The target is a nuclear transport factor 2 family protein from Sphaerisporangium.

Target sequence: MDVIERYFQVAQRQDHEGVAACFSEDGVVVDEGRAYRGRPEIQGWREATAGTWTYTVTVLDTEHLGGQEYKAHTLVRGDFPGGEVKLTFRFTLRDGLIARLHIGEQP

Starting nanobody (VHH), numbered sequentially along the chain: QVQLVESGGGLVQAGGSLRLSCAASGIIIDGLILAWYRQDPGKQRALVARISAGGSTYYDDSVKGRFTISRDNAKNTVHLQMNSLKPEDTAVYYCNAGRVIAQESYWGQGTQVTVSS

Structure prediction before any mutation:
Amino acid sequence: MDVIERYFQVAQRQDHEGVAACFSEDGVVVDEGRAYRGRPEIQGWREATAGTWTYTVTVLDTEHLGGQEYKAHTLVRGDFPGGEVKLTFRFTLRDGLIARLHIGEQP
Amino acid sequence: QVQLVESGGGLVQAGGSLRLSCAASGIIIDGLILAWYRQDPGKQRALVARISAGGSTYYDDSVKGRFTISRDNAKNTVHLQMNSLKPEDTAVYYCNAGRVIAQESYWGQGTQVTVSS
Repeated sequence: MDVIERYFQVAQRQDHEGVAACFSEDGVVVDEGRAYRGRPEIQGWREATAGTWTYTVTVLDTEHLGGQEYKAHTLVRGDFPGGEVKLTFRFTLRDGLIARLHIGEQP
Repeated sequence: QVQLVESGGGLVQAGGSLRLSCAASGIIIDGLILAWYRQDPGKQRALVARISAGGSTYYDDSVKGRFTISRDNAKNTVHLQMNSLKPEDTAVYYCNAGRVIAQESYWGQGTQVTVSS
């Protein structure tokens, strides 16, 4: 199982430590305009409880962009405003781990 | 400390227009999902309009064609242009901003819109 598949699996079951472990030690997440650097901040990103909504992420397809870069096109559904949104997860891999993840609405 | 501050509410005659504004401080709205909700007495807040980080919009059927949500990331504001107002549009309107994946959600204090017949 590649690390991208593992990321979605552990994220879906809310295994926050497992999410952080998918990243390199100096890994970076940029999520909807906010950056989280290193495993402790990435784990905290997944442990955030400010909102009251829940959601599921469905991977619609994946695309290899060349080199160590991949996109996952996703549909996110939940009780947030509008109930659904398509998000793109762009992964940069290094040594079998995620070095950078960018989440947003880019094609 | 995150604050969302609504303005632009008030009293207007049916058929008139209002422009609601929501100014954010302590958070950068670029990358956030932004929404306007309304609340009638004794009811839960109901979604009126939403604009995603990428600009995709959603409108409740009762306001489609009359209301327009927009965002100004440079000024850190979200707006609701309310045209062709009807008495049934009378409510307290709330600004909401959040991040979907991080499950963040922030609310404004609300602004009263009253449409007289």

All structures and outcomes described here are model predictions, not experimental results.

The first mutant carries I101L in CDR3 and is predicted to bind far worse than the starting design, which remains the parent. I101 lies against target D31, W45, Y55, L87 and I103, and its backbone hydrogen-bonds to target E32 and Y55. The mutant cannot be placed reliably. Since leucine is similarly hydrophobic, side-chain shape probably matters here.

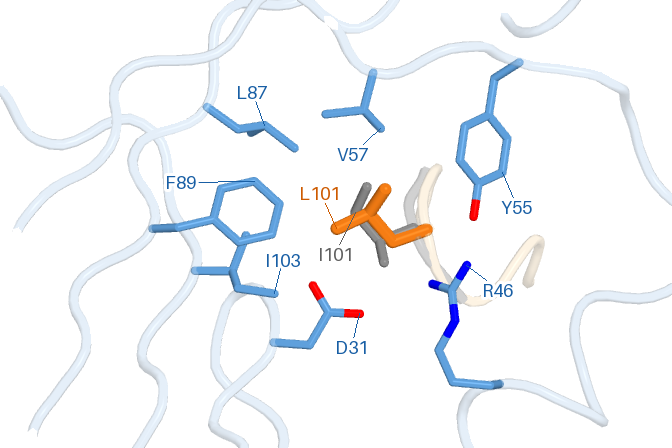
I101L, with the old side chain in gray, the new one in orange and target residues including D31, Y55, L87 and I103 in blue. These views use one predicted model apiece and draw its polar contacts as dashes; the text follows the consensus of the predictions, so the two can differ.

With R99Y, also in CDR3, predicted affinity decreases sharply. R99 hydrogen-bonds to the backbone of target E32 and rests against E32 and R34, despite the latter's like charge. No dependable complex emerges with tyrosine, whose rigid ring may be unable to reproduce arginine's reach and hydrogen bonding.

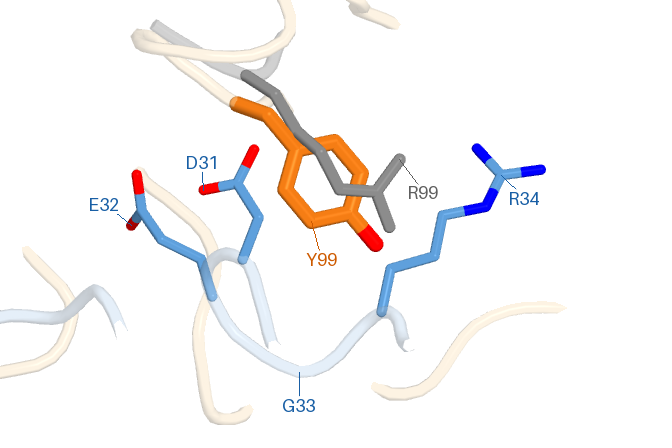
R99Y beside target D31, E32, G33 and R34.

The CDR3 substitution E104Y greatly decreases predicted affinity. E104 forms a salt bridge with target R34, which a neutral tyrosine cannot maintain. Loss of this charge pair is a plausible cause, although the mutant's binding mode is uncertain.

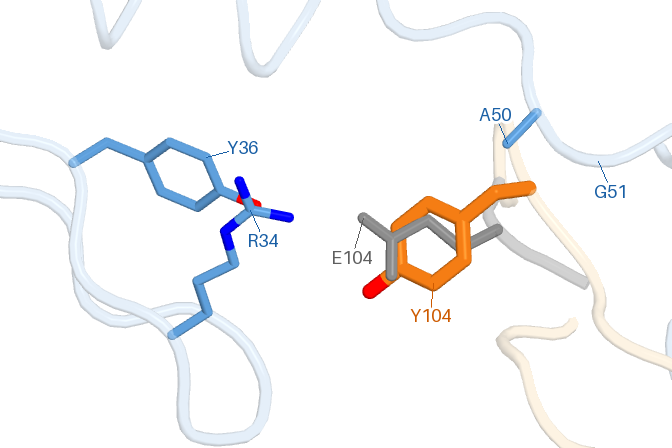
E104Y superimposed on the parent's pose, with target R34 and Y36.

V100L, in the same loop, is predicted to bind much worse. V100 touches target F80 while its backbone hydrogen-bonds to target E32 and W53. The model finds no convincing arrangement for the mutant; the longer side chain may push this backbone away from its partners.

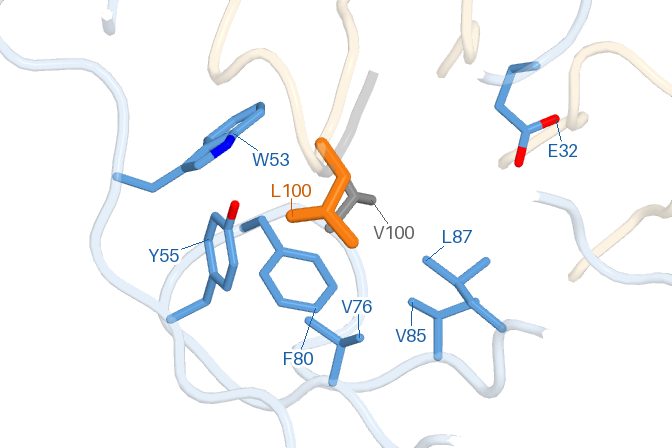
V100L among target E32, W53, F80 and V85.

Predicted affinity falls steeply with R99K. Lysine keeps the positive charge, yet the complex is poorly defined. Charge alone therefore seems insufficient, and the contact with the target E32 backbone may depend on arginine's flat guanidinium group.

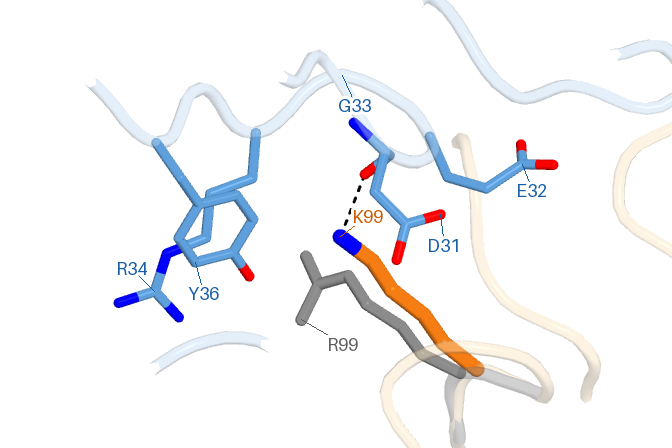
R99K near target E32, G33 and R34.

G31P, in CDR1, is predicted to bind better and becomes the parent. Glycine only grazes target E32, whereas the proline ring sits against both E32 and G33 in a target loop. The added contact, and perhaps a stiffer CDR1 backbone, could account for the gain.

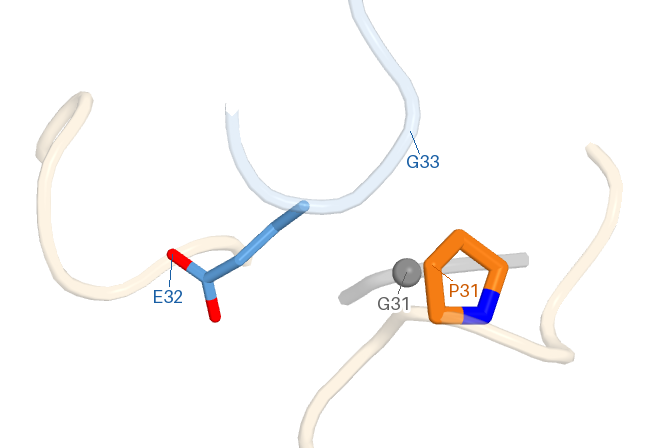
G31P next to target E32 and G33.

Adding Q103R in CDR3 increases predicted affinity, and the substitution is carried forward with G31P. Arginine preserves glutamine's packing against target W53 and Y55 and gains a hydrogen bond from its own backbone to target T52. Its long cationic side chain suits aromatic neighbors and may position the loop for that bond.

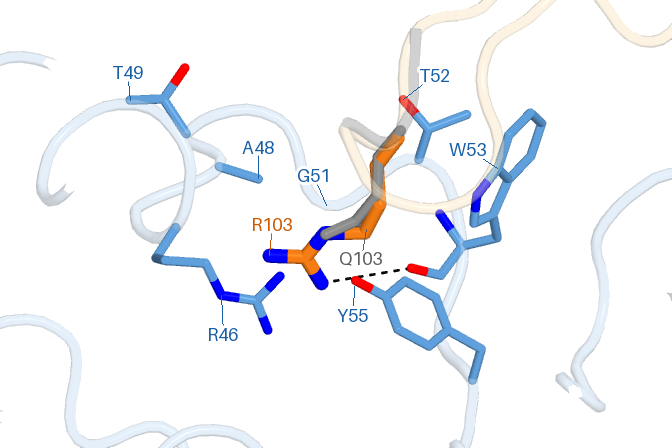
Q103R with target T52, W53 and Y55.

The CDR3 mutant A102G is predicted to bind far worse than this parent. A102 hydrogen-bonds through its backbone to target D31. Glycine could in principle do the same, but the mutant has no reliable placement, possibly because removing the methyl group loosens the loop.

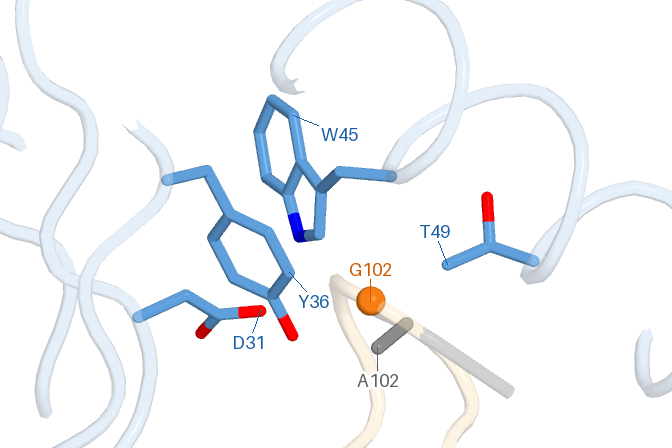
A102G near target D31, Y36, W45 and T49.

R99S causes a large decrease in predicted affinity. Serine removes the like-charge pairing with target R34 but is probably too short to replace arginine's packing and its bond to the target E32 backbone. No trustworthy structure is obtained to test this reading.

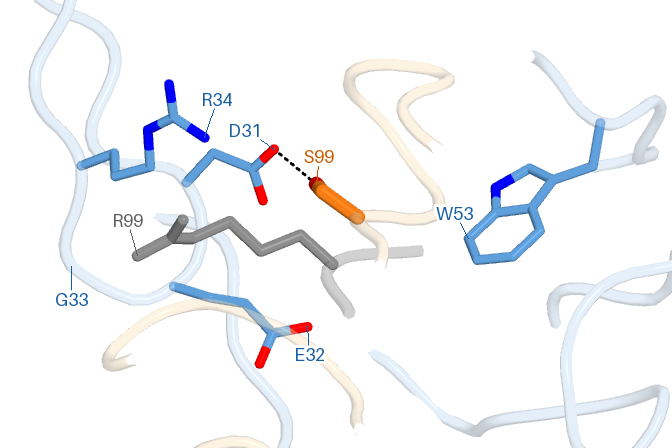
R99S alongside target E32, R34 and W53.

With A102K, the nanobody is predicted to bind much worse. Its position on the target is unresolved, and so is the fate of the backbone bond to target D31. Together with the glycine result, this suggests that the site needs a residue that is small without being too flexible.

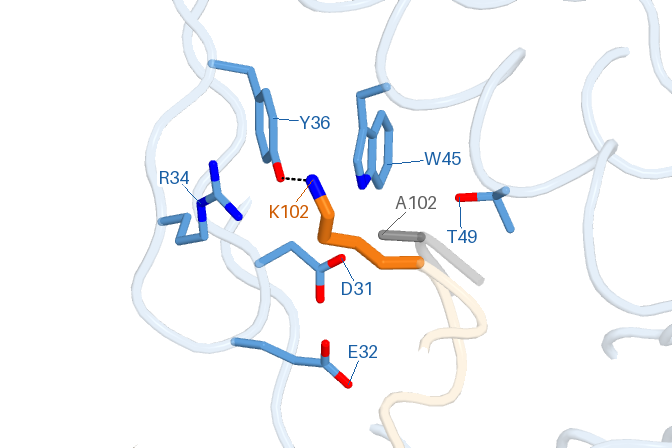
A102K among target D31, R34, Y36 and W45.

For R99H, predicted affinity decreases greatly. Histidine can donate a hydrogen bond but is shorter than arginine and, like tyrosine, lysine and serine, yields no well-defined complex. Arginine's combination of length and hydrogen-bonding geometry appears to be what suits target E32.

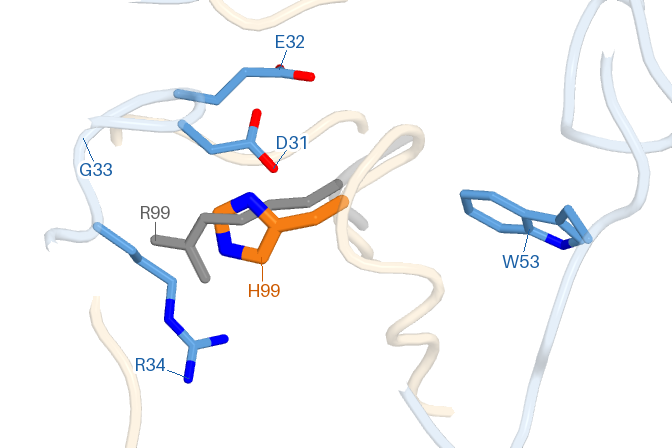
R99H beside target E32, G33 and R34.

S105A, in CDR3, leaves predicted affinity essentially unchanged and is not retained. Serine lies against target W53; alanine keeps that contact and also touches target T52. The hydroxyl thus seems dispensable, and the extra contact brings no evident benefit.

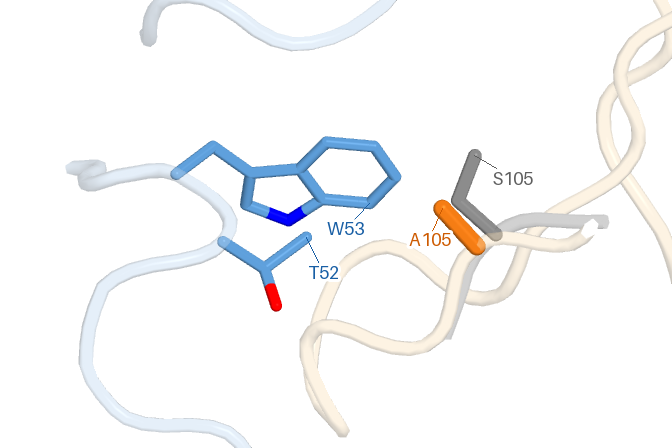
S105A with target T52 and W53.

I101L, now made in the parent carrying G31P and Q103R, is predicted to bind far worse. Leucine keeps the backbone bond to target Y55 and contacts target Y55, L87, I103 and, newly, F89. However, it loses packing with target D31, W45 and V76 and the backbone bond to E32, while binder A102 loses its bond to target D31. Moving the side-chain branch point apparently unsettles the neighboring backbone as well as the hydrophobic fit.

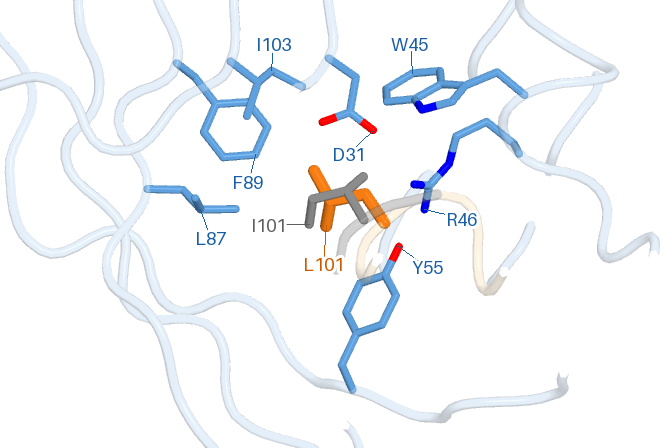
I101L surrounded by target D31, W45, Y55, L87, F89 and I103.

Predicted affinity increases with the CDR3 substitution G98N, which joins G31P and Q103R in the parent. Glycine scarcely reaches target W53, whereas asparagine rests against both W53 and P81, probably filling unused space. Binder I33, in CDR1, also trades its contact with target P81 for one with V85, which may contribute.

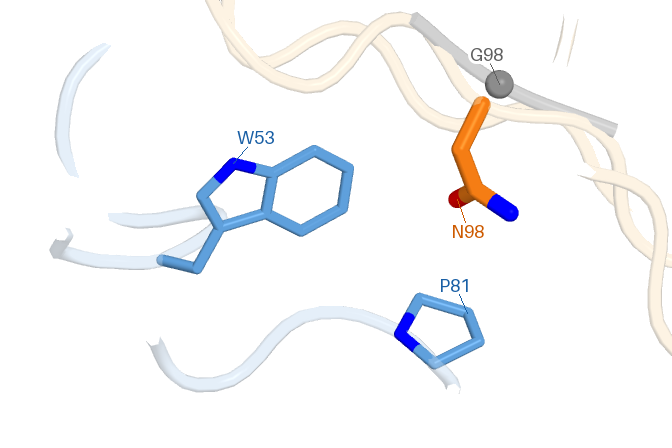
G98N next to target W53 and P81.

The V100Y mutant is predicted to bind much worse than the updated parent. Valine's contact with target F80 and its backbone bonds to E32 and W53 give way to an uncertain binding mode. As with leucine, the likely difficulty is excess bulk where a compact, β-branched residue fits.

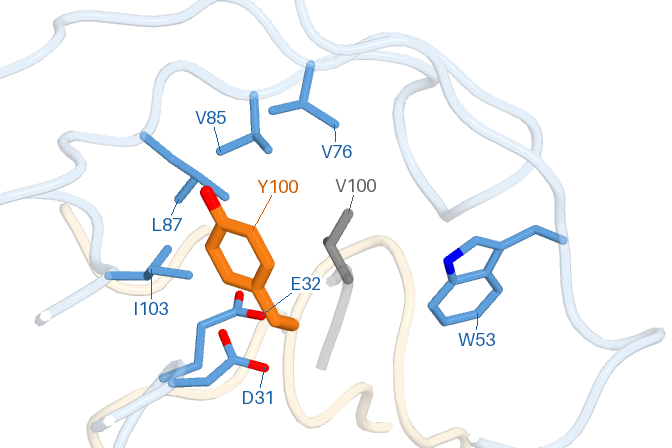
V100Y superimposed on the parent's pose, with target E32, W53, V76, V85 and L87.

R103Q, which restores the starting residue, is predicted to bind worse, so arginine stays. Both side chains lie against target W53 and Y55 and hydrogen-bond to the W53 backbone. Glutamine adds a contact with target T49, but the binder's backbone bond to target T52 disappears. That bond accompanies the favored residue in both directions of the swap, suggesting that it contributes to arginine's advantage.

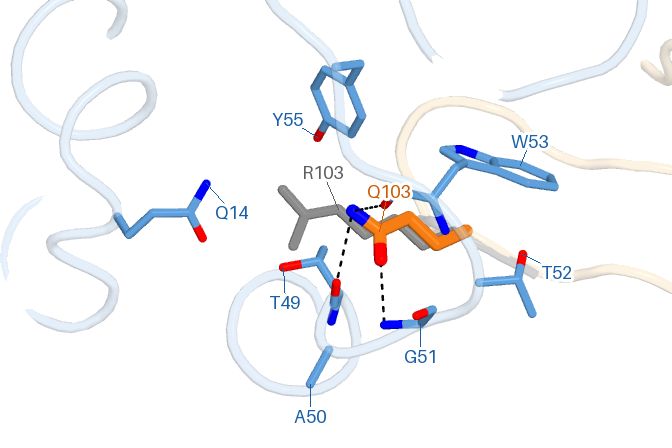
R103Q near target T49, T52, W53 and Y55.

The best design combines G31P, G98N and Q103R. It is predicted to bind far better than the starting nanobody, and its interface is modelled with confidence.

Final sequence: QVQLVESGGGLVQAGGSLRLSCAASGIIIDPLILAWYRQDPGKQRALVARISAGGSTYYDDSVKGRFTISRDNAKNTVHLQMNSLKPEDTAVYYCNANRVIARESYWGQGTQVTVSS

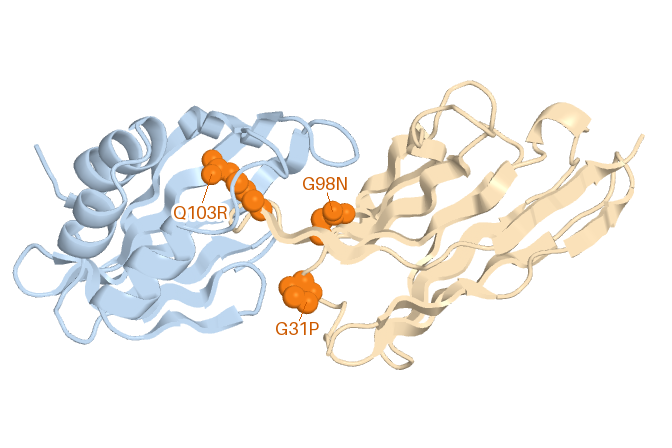
The final complex, with the target in pale blue, the binder in pale orange and the side chains introduced by G31P, G98N and Q103R as orange spheres.

For this target, the predictions favor a CDR3 whose backbone at positions 100 to 103 hydrogen-bonds to target D31, E32, T52, W53 and Y55. Its side chains need a close fit: a compact valine at 100 against target F80, isoleucine at 101 among target W45, Y55, V76, L87 and I103, and a small alanine at 102. Around this core, the preferred residues are arginine at 99 for the target E32 backbone, arginine at 103 against target W53 and Y55, and glutamate at 104 opposite target R34. Either serine or alanine serves at 105.

The predictions also favor side chains where glycine makes only marginal contact, namely proline at 31 against target E32 and G33, and asparagine at 98 against target W53 and P81. Binder A35, Y37, L47 and R50 gather around target P81, and CDR2 residues 52 to 54 hydrogen-bond to target E105, although these positions were not varied. The changes to avoid are replacing R99, enlarging V100, altering the branching of I101, making position 102 flexible or bulky, and giving up the salt bridge at 104. Even exchanges as conservative as R99K and I101L greatly decrease predicted affinity.